Scientist: The target is ClpS, the ATP-dependent Clp protease adapter protein, from Thermodesulfobacteriota: MSKMATKTDNSPNSDTITRHDSAQPPRYQVIMHNDDYTTMEFVIEVLQTIFRKNPADATHVMLTIHTQGQAVCGNYPYEVAETKVAQAHQRASAAGYPLRCSMNSI

The starting binder is a nanobody: QLQLVESGGGLVQAGGSLRLSCTASGSSSSMGWFRQGPGKEREFVAVILWSNGATYYVDSVKGRFTISRDNAKNTLYLQMNSLKSEDTAVYYCAASDLINLETAAYWGKGTRVTVSS

Where does it sit?

Colleague: On the target's N34 to T39 loop and the helical stretches M40 to I44 and A56 to Q68. Numbering is sequential along each chain, with no antibody scheme. All structures and outcomes here are computed, not measured.

Scientist: I'll call the best design so far the baseline. Does L49F/N52R/N100H in the binder compromise binding?

Colleague: Yes, predicted binding weakens. In the baseline, binder L49 rests against target T59 and M62, while binder N52 and N100 hydrogen-bond to target T59 and D36, respectively. The variant has no reliable pose, so the cause is unclear.

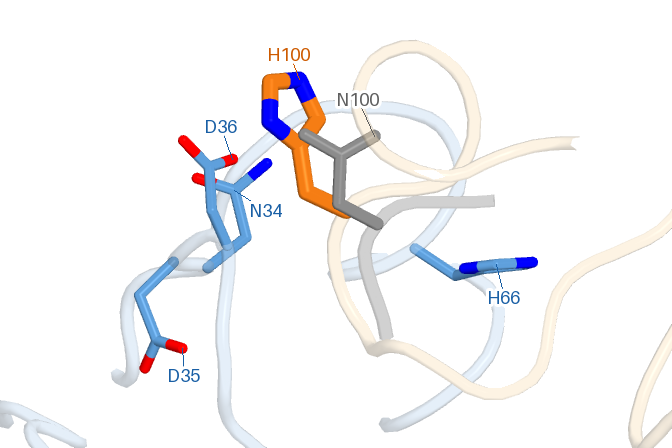
N100H near target N34, D35, D36 and H66, with the old side chain gray, the new one orange and target residues blue. Each close-up shows one of several predicted models, with close polar atoms joined by dashes; a bond that most other predictions lack is treated as absent in the text.

Scientist: Is L101V an upgrade?

Colleague: No, it's a predicted downgrade. Valine still touches target H66 but loses leucine's backbone hydrogen bond to it. Branching close to the backbone may shift the binder's loop.

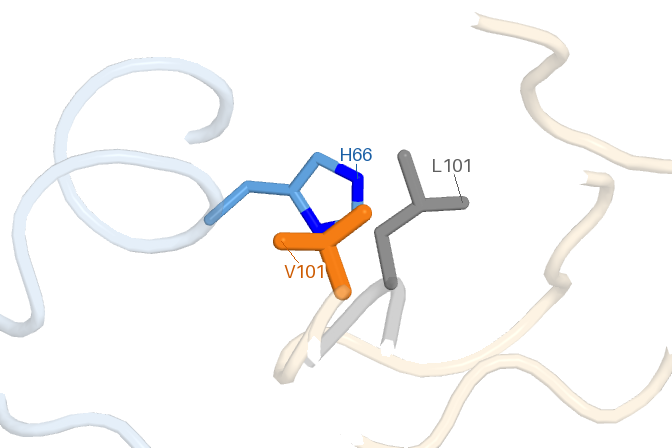
L101V beside target H66.

Scientist: How would you classify A54G/S96R/L101S?

Colleague: As strongly affinity-reducing in the prediction. It trims side chains that meet target T59 and H66, and puts a bulky arginine where binder S96 grazes target M40. Any of these could hurt, but there is no dependable pose to inspect.

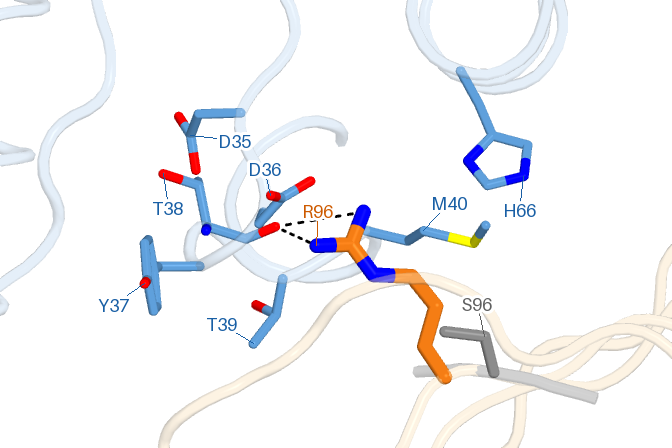
S96R with target D35 through M40 and H66.

Scientist: Compared with the baseline, does A54I improve binding?

Colleague: Yes, predicted binding improves, and this becomes the baseline. Alanine reaches only target T59, whereas isoleucine lies across A56, T59 and H60. Covering more of that helix plausibly outweighs a lost backbone hydrogen bond between binder I99 and target H66.

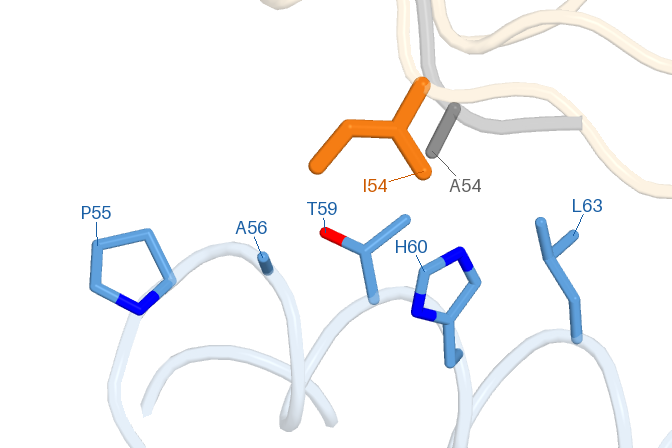
A54I with target A56, T59 and H60.

Scientist: Is V47F/I99Y/L101Q expected to keep, gain or lose binding?

Colleague: To lose a great deal. Binder V47 touches target L63, binder I99 nestles among target N34, T38, M40, V43 and M62, and binder L101 meets target M40 and H66. The aromatic rings may be too big, though the variant cannot be placed with confidence.

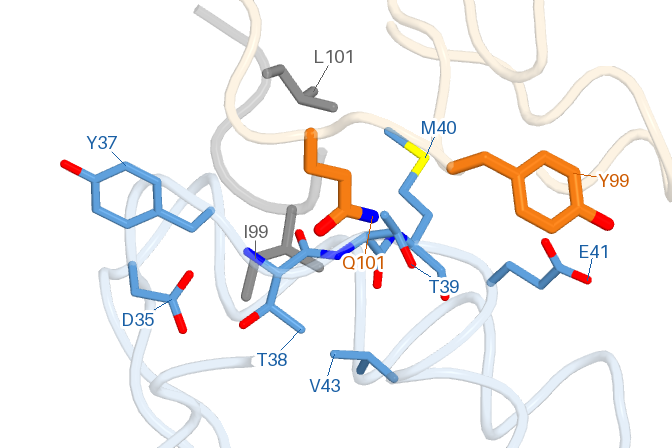
I99Y/L101Q laid onto the baseline pose, near target T38, M40 and V43.

Scientist: Does S29A/L101Y/E102D raise, lower or preserve binding?

Colleague: It sharply lowers predicted binding, leaving no trustworthy pose. Binder S29 and E102 only brush the target, so I suspect the larger ring replacing binder L101 against target H66, but that replacement isn't isolated.

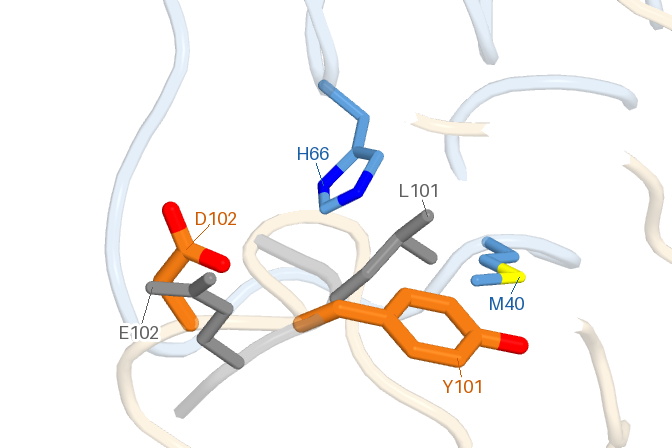
L101Y/E102D beside target M40 and H66.

Scientist: Does I54S compromise binding?

Colleague: Yes, the modelled binding is weaker. Isoleucine's packing against target A56, T59 and H60 gives way to glancing contact with T59 and L63. Small, polar serine seems to cover too little of the helix here.

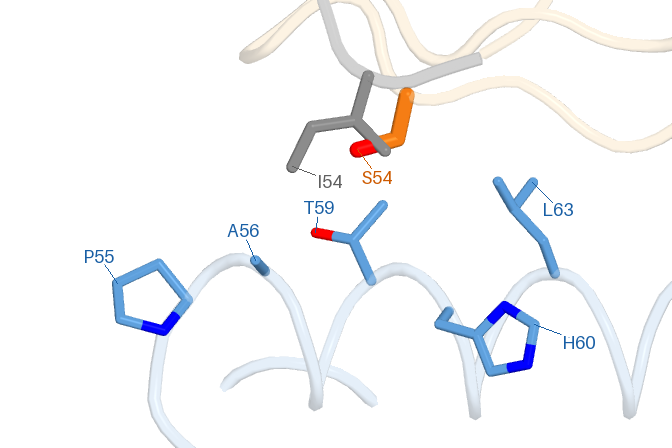
I54S with target A56, T59, H60 and L63.

Scientist: Is L101V an upgrade now that the binder carries I54?

Colleague: No, it's a large predicted downgrade. Valine again touches target H66 without the backbone hydrogen bond, and it misses target M40. Binder I99 also loses target M62, suggesting that the disturbance spreads along the loop.

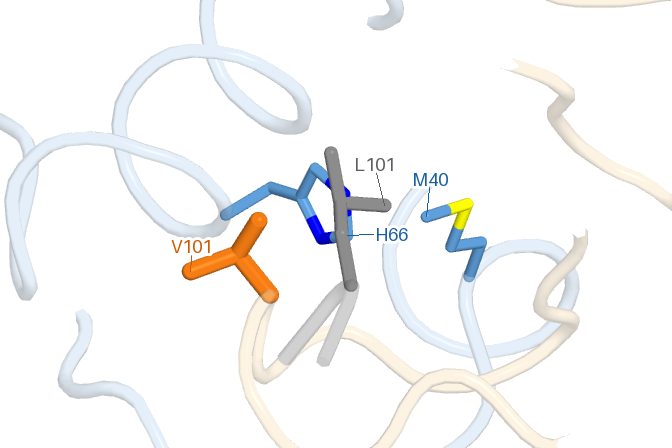
L101V beside target M40 and H66.

Scientist: Classify S28A/L49R/A104S for me.

Colleague: Strongly affinity-enhancing, as computed, and all three replacements join the baseline. Arginine keeps leucine's contacts with target T59 and M62, trades L63 for I44, hydrogen-bonds to T59 and forms a salt bridge with E41. Its long stem can pack while its tip makes polar contacts. Binder S30 also gains a hydrogen bond to target H66. Binder positions 28 and 104 make no lasting contact before or after, but indirect contributions remain possible.

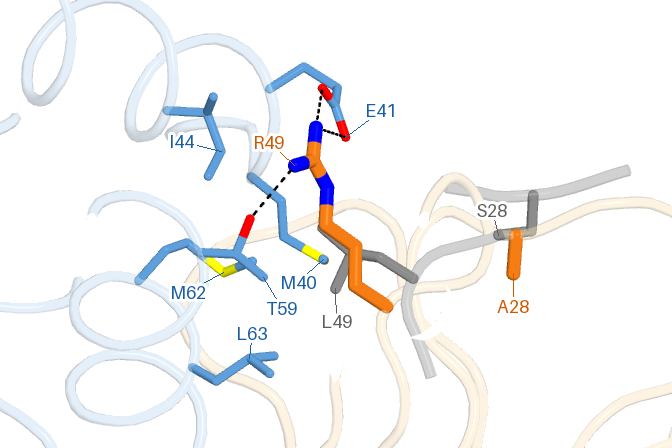
L49R and S28A with target M40, E41, I44, T59 and M62.

Scientist: Against that baseline, does S30A/S96R/L101I bind better?

Colleague: No, predicted binding declines steeply. Alanine removes the hydroxyl from binder S30, which hydrogen-bonds to target H66, and isoleucine adds branching beside another bond to H66. Arginine may crowd binder position 96. With the pose uncertain, these are only possibilities.

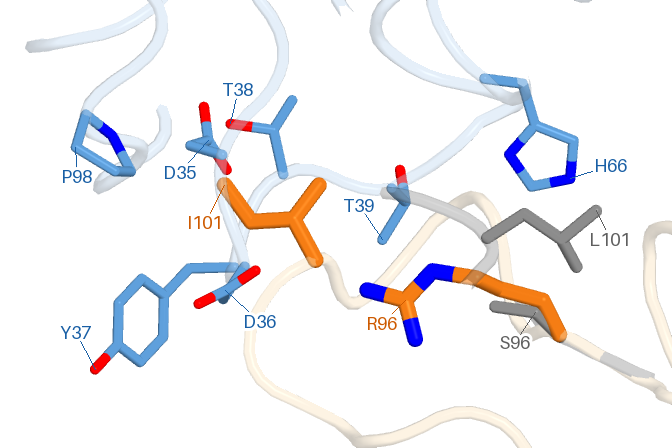
L101I and S96R laid onto the baseline pose, near target D35 through T39 and H66.

Scientist: Should I expect S30A/R49S/D97N to keep, gain or lose binding?

Colleague: Expect a large loss. Binder A30 no longer engages target H66, and binder S49 gives up the salt bridge and packing around target E41, I44 and M62. Binder N97 retains the backbone bond to target M40, so the first two replacements are likelier causes.

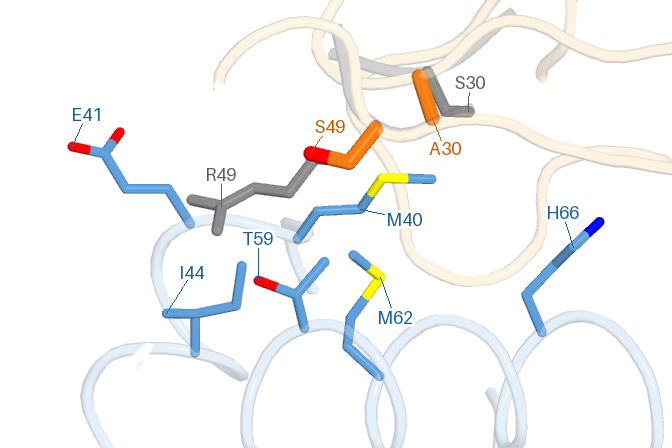
R49S and S30A with target M40, E41, I44, M62 and H66.

Scientist: Does L98T raise, lower or preserve binding?

Colleague: It greatly lowers it in the prediction. Threonine keeps target Y37 and the backbone bond to H66, but shifts from T39 to D36. Binder R49 and I99 both lose target M62, and I99 loses its bond to target H66. Branching near the backbone may again unsettle the loop.

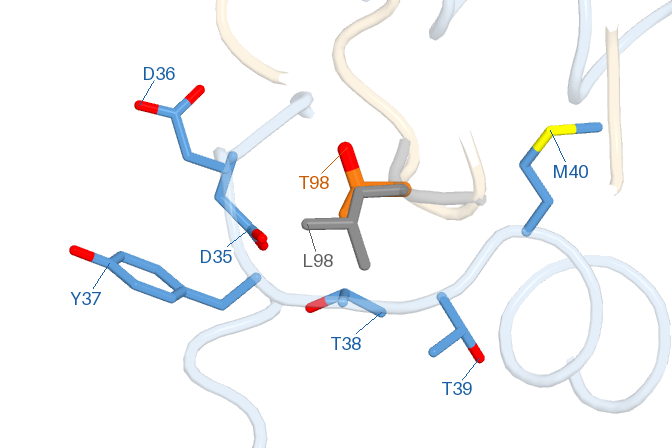
L98T with target D36, Y37 and T39.

Scientist: Does R49D compromise binding?

Colleague: No, it's predicted to match the baseline, which keeps R49. Aspartate retains only packing against target T59, losing the E41 salt bridge and reversing the charge. The contacts don't explain this tolerance, but it argues against crediting the earlier gain to that bridge.

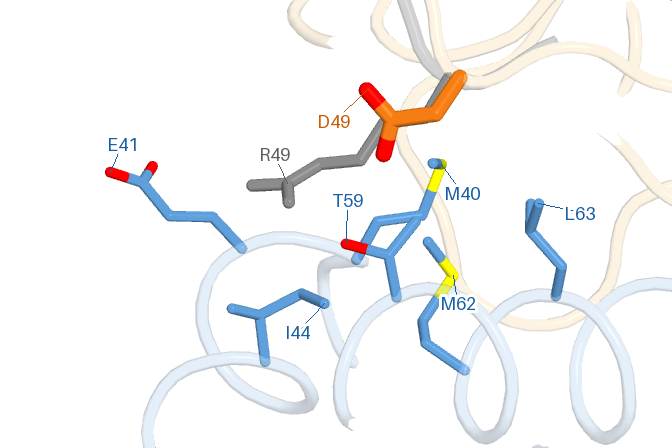
R49D with target E41, I44, T59 and M62.

Scientist: Is I54T/Y56H/T103R an upgrade?

Colleague: No, it's a predicted sideways move and isn't carried forward. Binder T54 loses target A56 and H60 but picks up L63. Binder H56 adds a hydrogen bond to target Q68, and binder R103 swaps a hydrogen bond to target D36 for a salt bridge. Gains and losses may cancel.

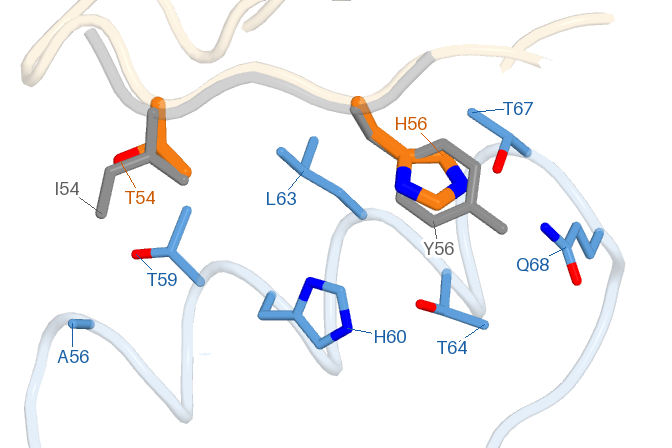
Y56H and I54T with target T59, H60, L63, T67 and Q68.

Scientist: Which class does V47S/R49L/T55K fall into?

Colleague: Strongly affinity-reducing, by prediction. Serine largely gives up valine's packing against target L63 and T67, and leucine reaches only target T59. Binder position 55 stays peripheral. Binder S30 and L98 also lose hydrogen bonds to target H66, so the damage may be shared.

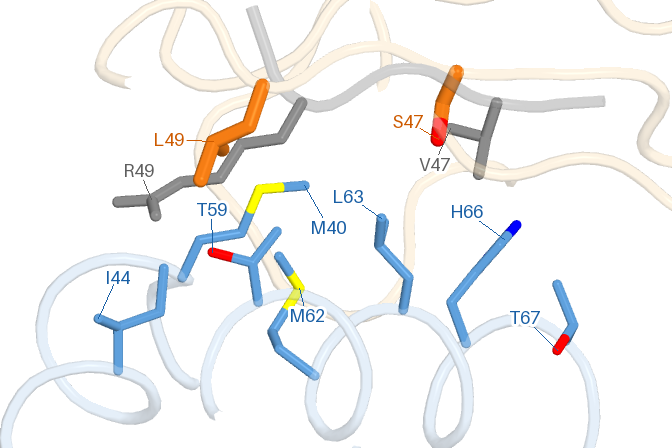
R49L and V47S with target T59, M62, L63 and T67.

Scientist: Does V47Q/T55I/L101A improve on the baseline?

Colleague: No, computed binding falls a long way, and no convincing pose emerges. Polar glutamine may suit target L63 less than valine does, and alanine offers target H66 much less surface than leucine. Binder T55 makes little contact to begin with.

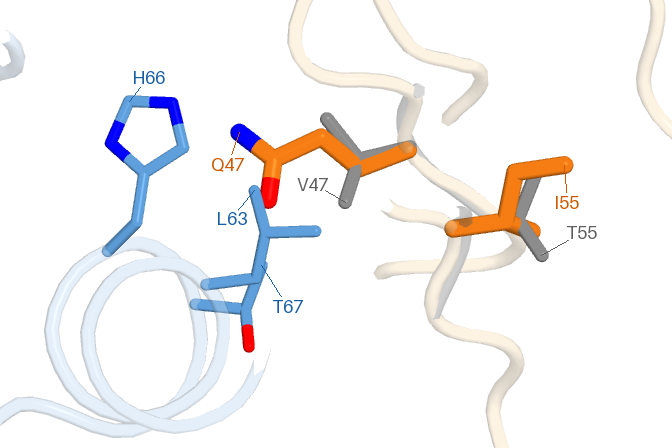
V47Q/T55I laid onto the baseline pose, near target L63, H66 and T67.

Scientist: Is I54Y/I99A/T103N likely to keep, gain or lose binding?

Colleague: It's predicted to lose heavily. Alanine probably cannot fill the space binder I99 occupies among target V43, M62 and I65. However, the other replacements alter residues facing target T59 and D36, and the pose is unresolved.

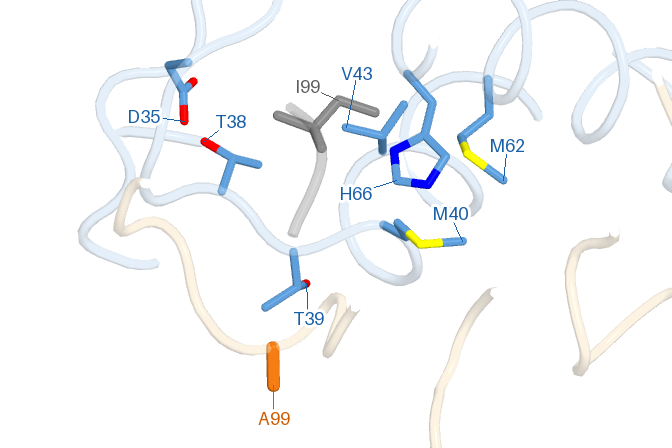
I99A laid onto the baseline pose, near target T38, V43, M62 and H66.

Scientist: Does I54S/D97N/L98K raise, lower or preserve binding?

Colleague: It preserves predicted binding, and the baseline stands. Binder S54 loses most of its helix contact, and binder N97 loses the backbone bond to target M40. Binder K98 meets target D36 and Y37, as threonine does there. Lysine's flexibility or its charge near D36 might compensate, but the contacts alone don't explain the tie.

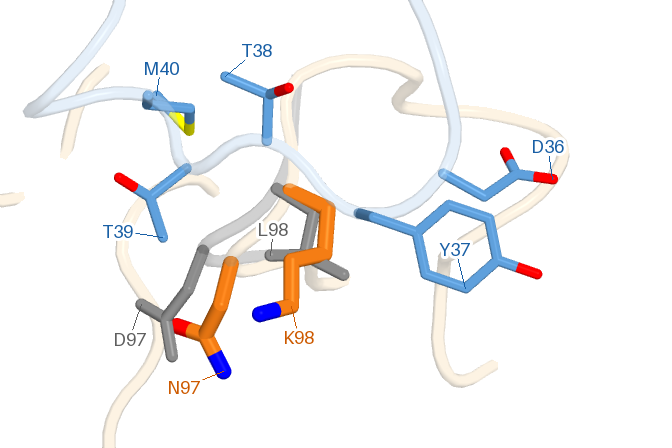
L98K and D97N with target D36 through M40.

Scientist: Does N52F/Y56H/I99E compromise binding?

Colleague: Yes, severely in the prediction, with no reliable pose. Phenylalanine cannot make asparagine's hydrogen bond to target T59, and glutamate would bring charge among nonpolar target V43, M62 and I65. Since Y56H is tolerated in another combination, those two are more suspect.

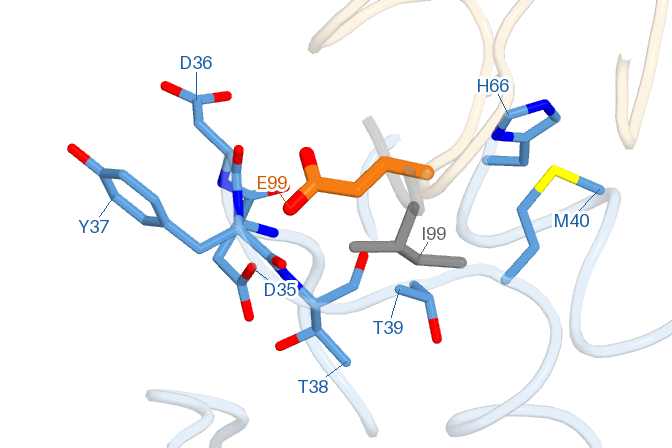
I99E laid onto the baseline pose, near target D35 through M40 and H66.

Scientist: Which design is best overall?

Colleague: The one carrying S28A/L49R/A54I/A104S, predicted to bind far better than the start, with a confidently modelled interface: QLQLVESGGGLVQAGGSLRLSCTASGSASSMGWFRQGPGKEREFVAVIRWSNGITYYVDSVKGRFTISRDNAKNTLYLQMNSLKSEDTAVYYCAASDLINLETSAYWGKGTRVTVSS

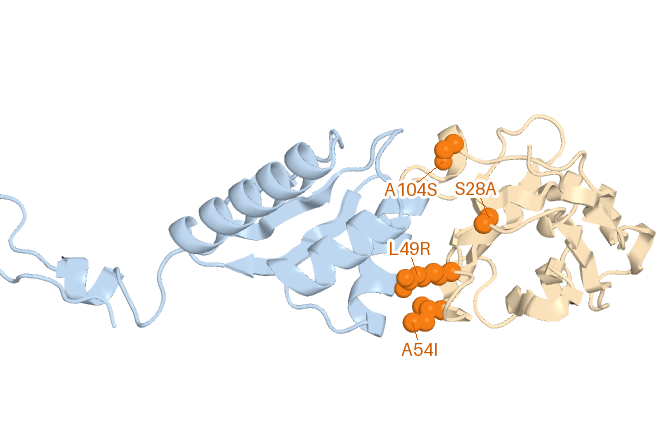
The whole final complex, target pale blue and binder pale orange, with side chains that differ from the start as orange spheres.

Scientist: What does this target want from a binder?

Colleague: The predictions favor a binder loop at 97 to 101 whose backbone hydrogen-bonds to target D35, T38, M40 and H66. Within it, they favor I99 in the nonpolar hollow, polar N100 beside target N34 and D36, and leucine at 98 and 101. Threonine at 98 and valine at 101 each hurt alone, while the evidence for 99 and 100 comes from combined replacements.

Along the target's helices, they favor nonpolar binder V47 and I54, although smaller residues at 54 pass in some combinations. Binder S30 and N52 supply hydrogen bonds, and a ring at binder 56 covers target L63. Binder position 49 accepts arginine or aspartate, so positive charge isn't required. The predictions discourage shrinking, enlarging or charging binder I99, replacing L101, or putting arginine at 96, since every variant with such a change fares worse.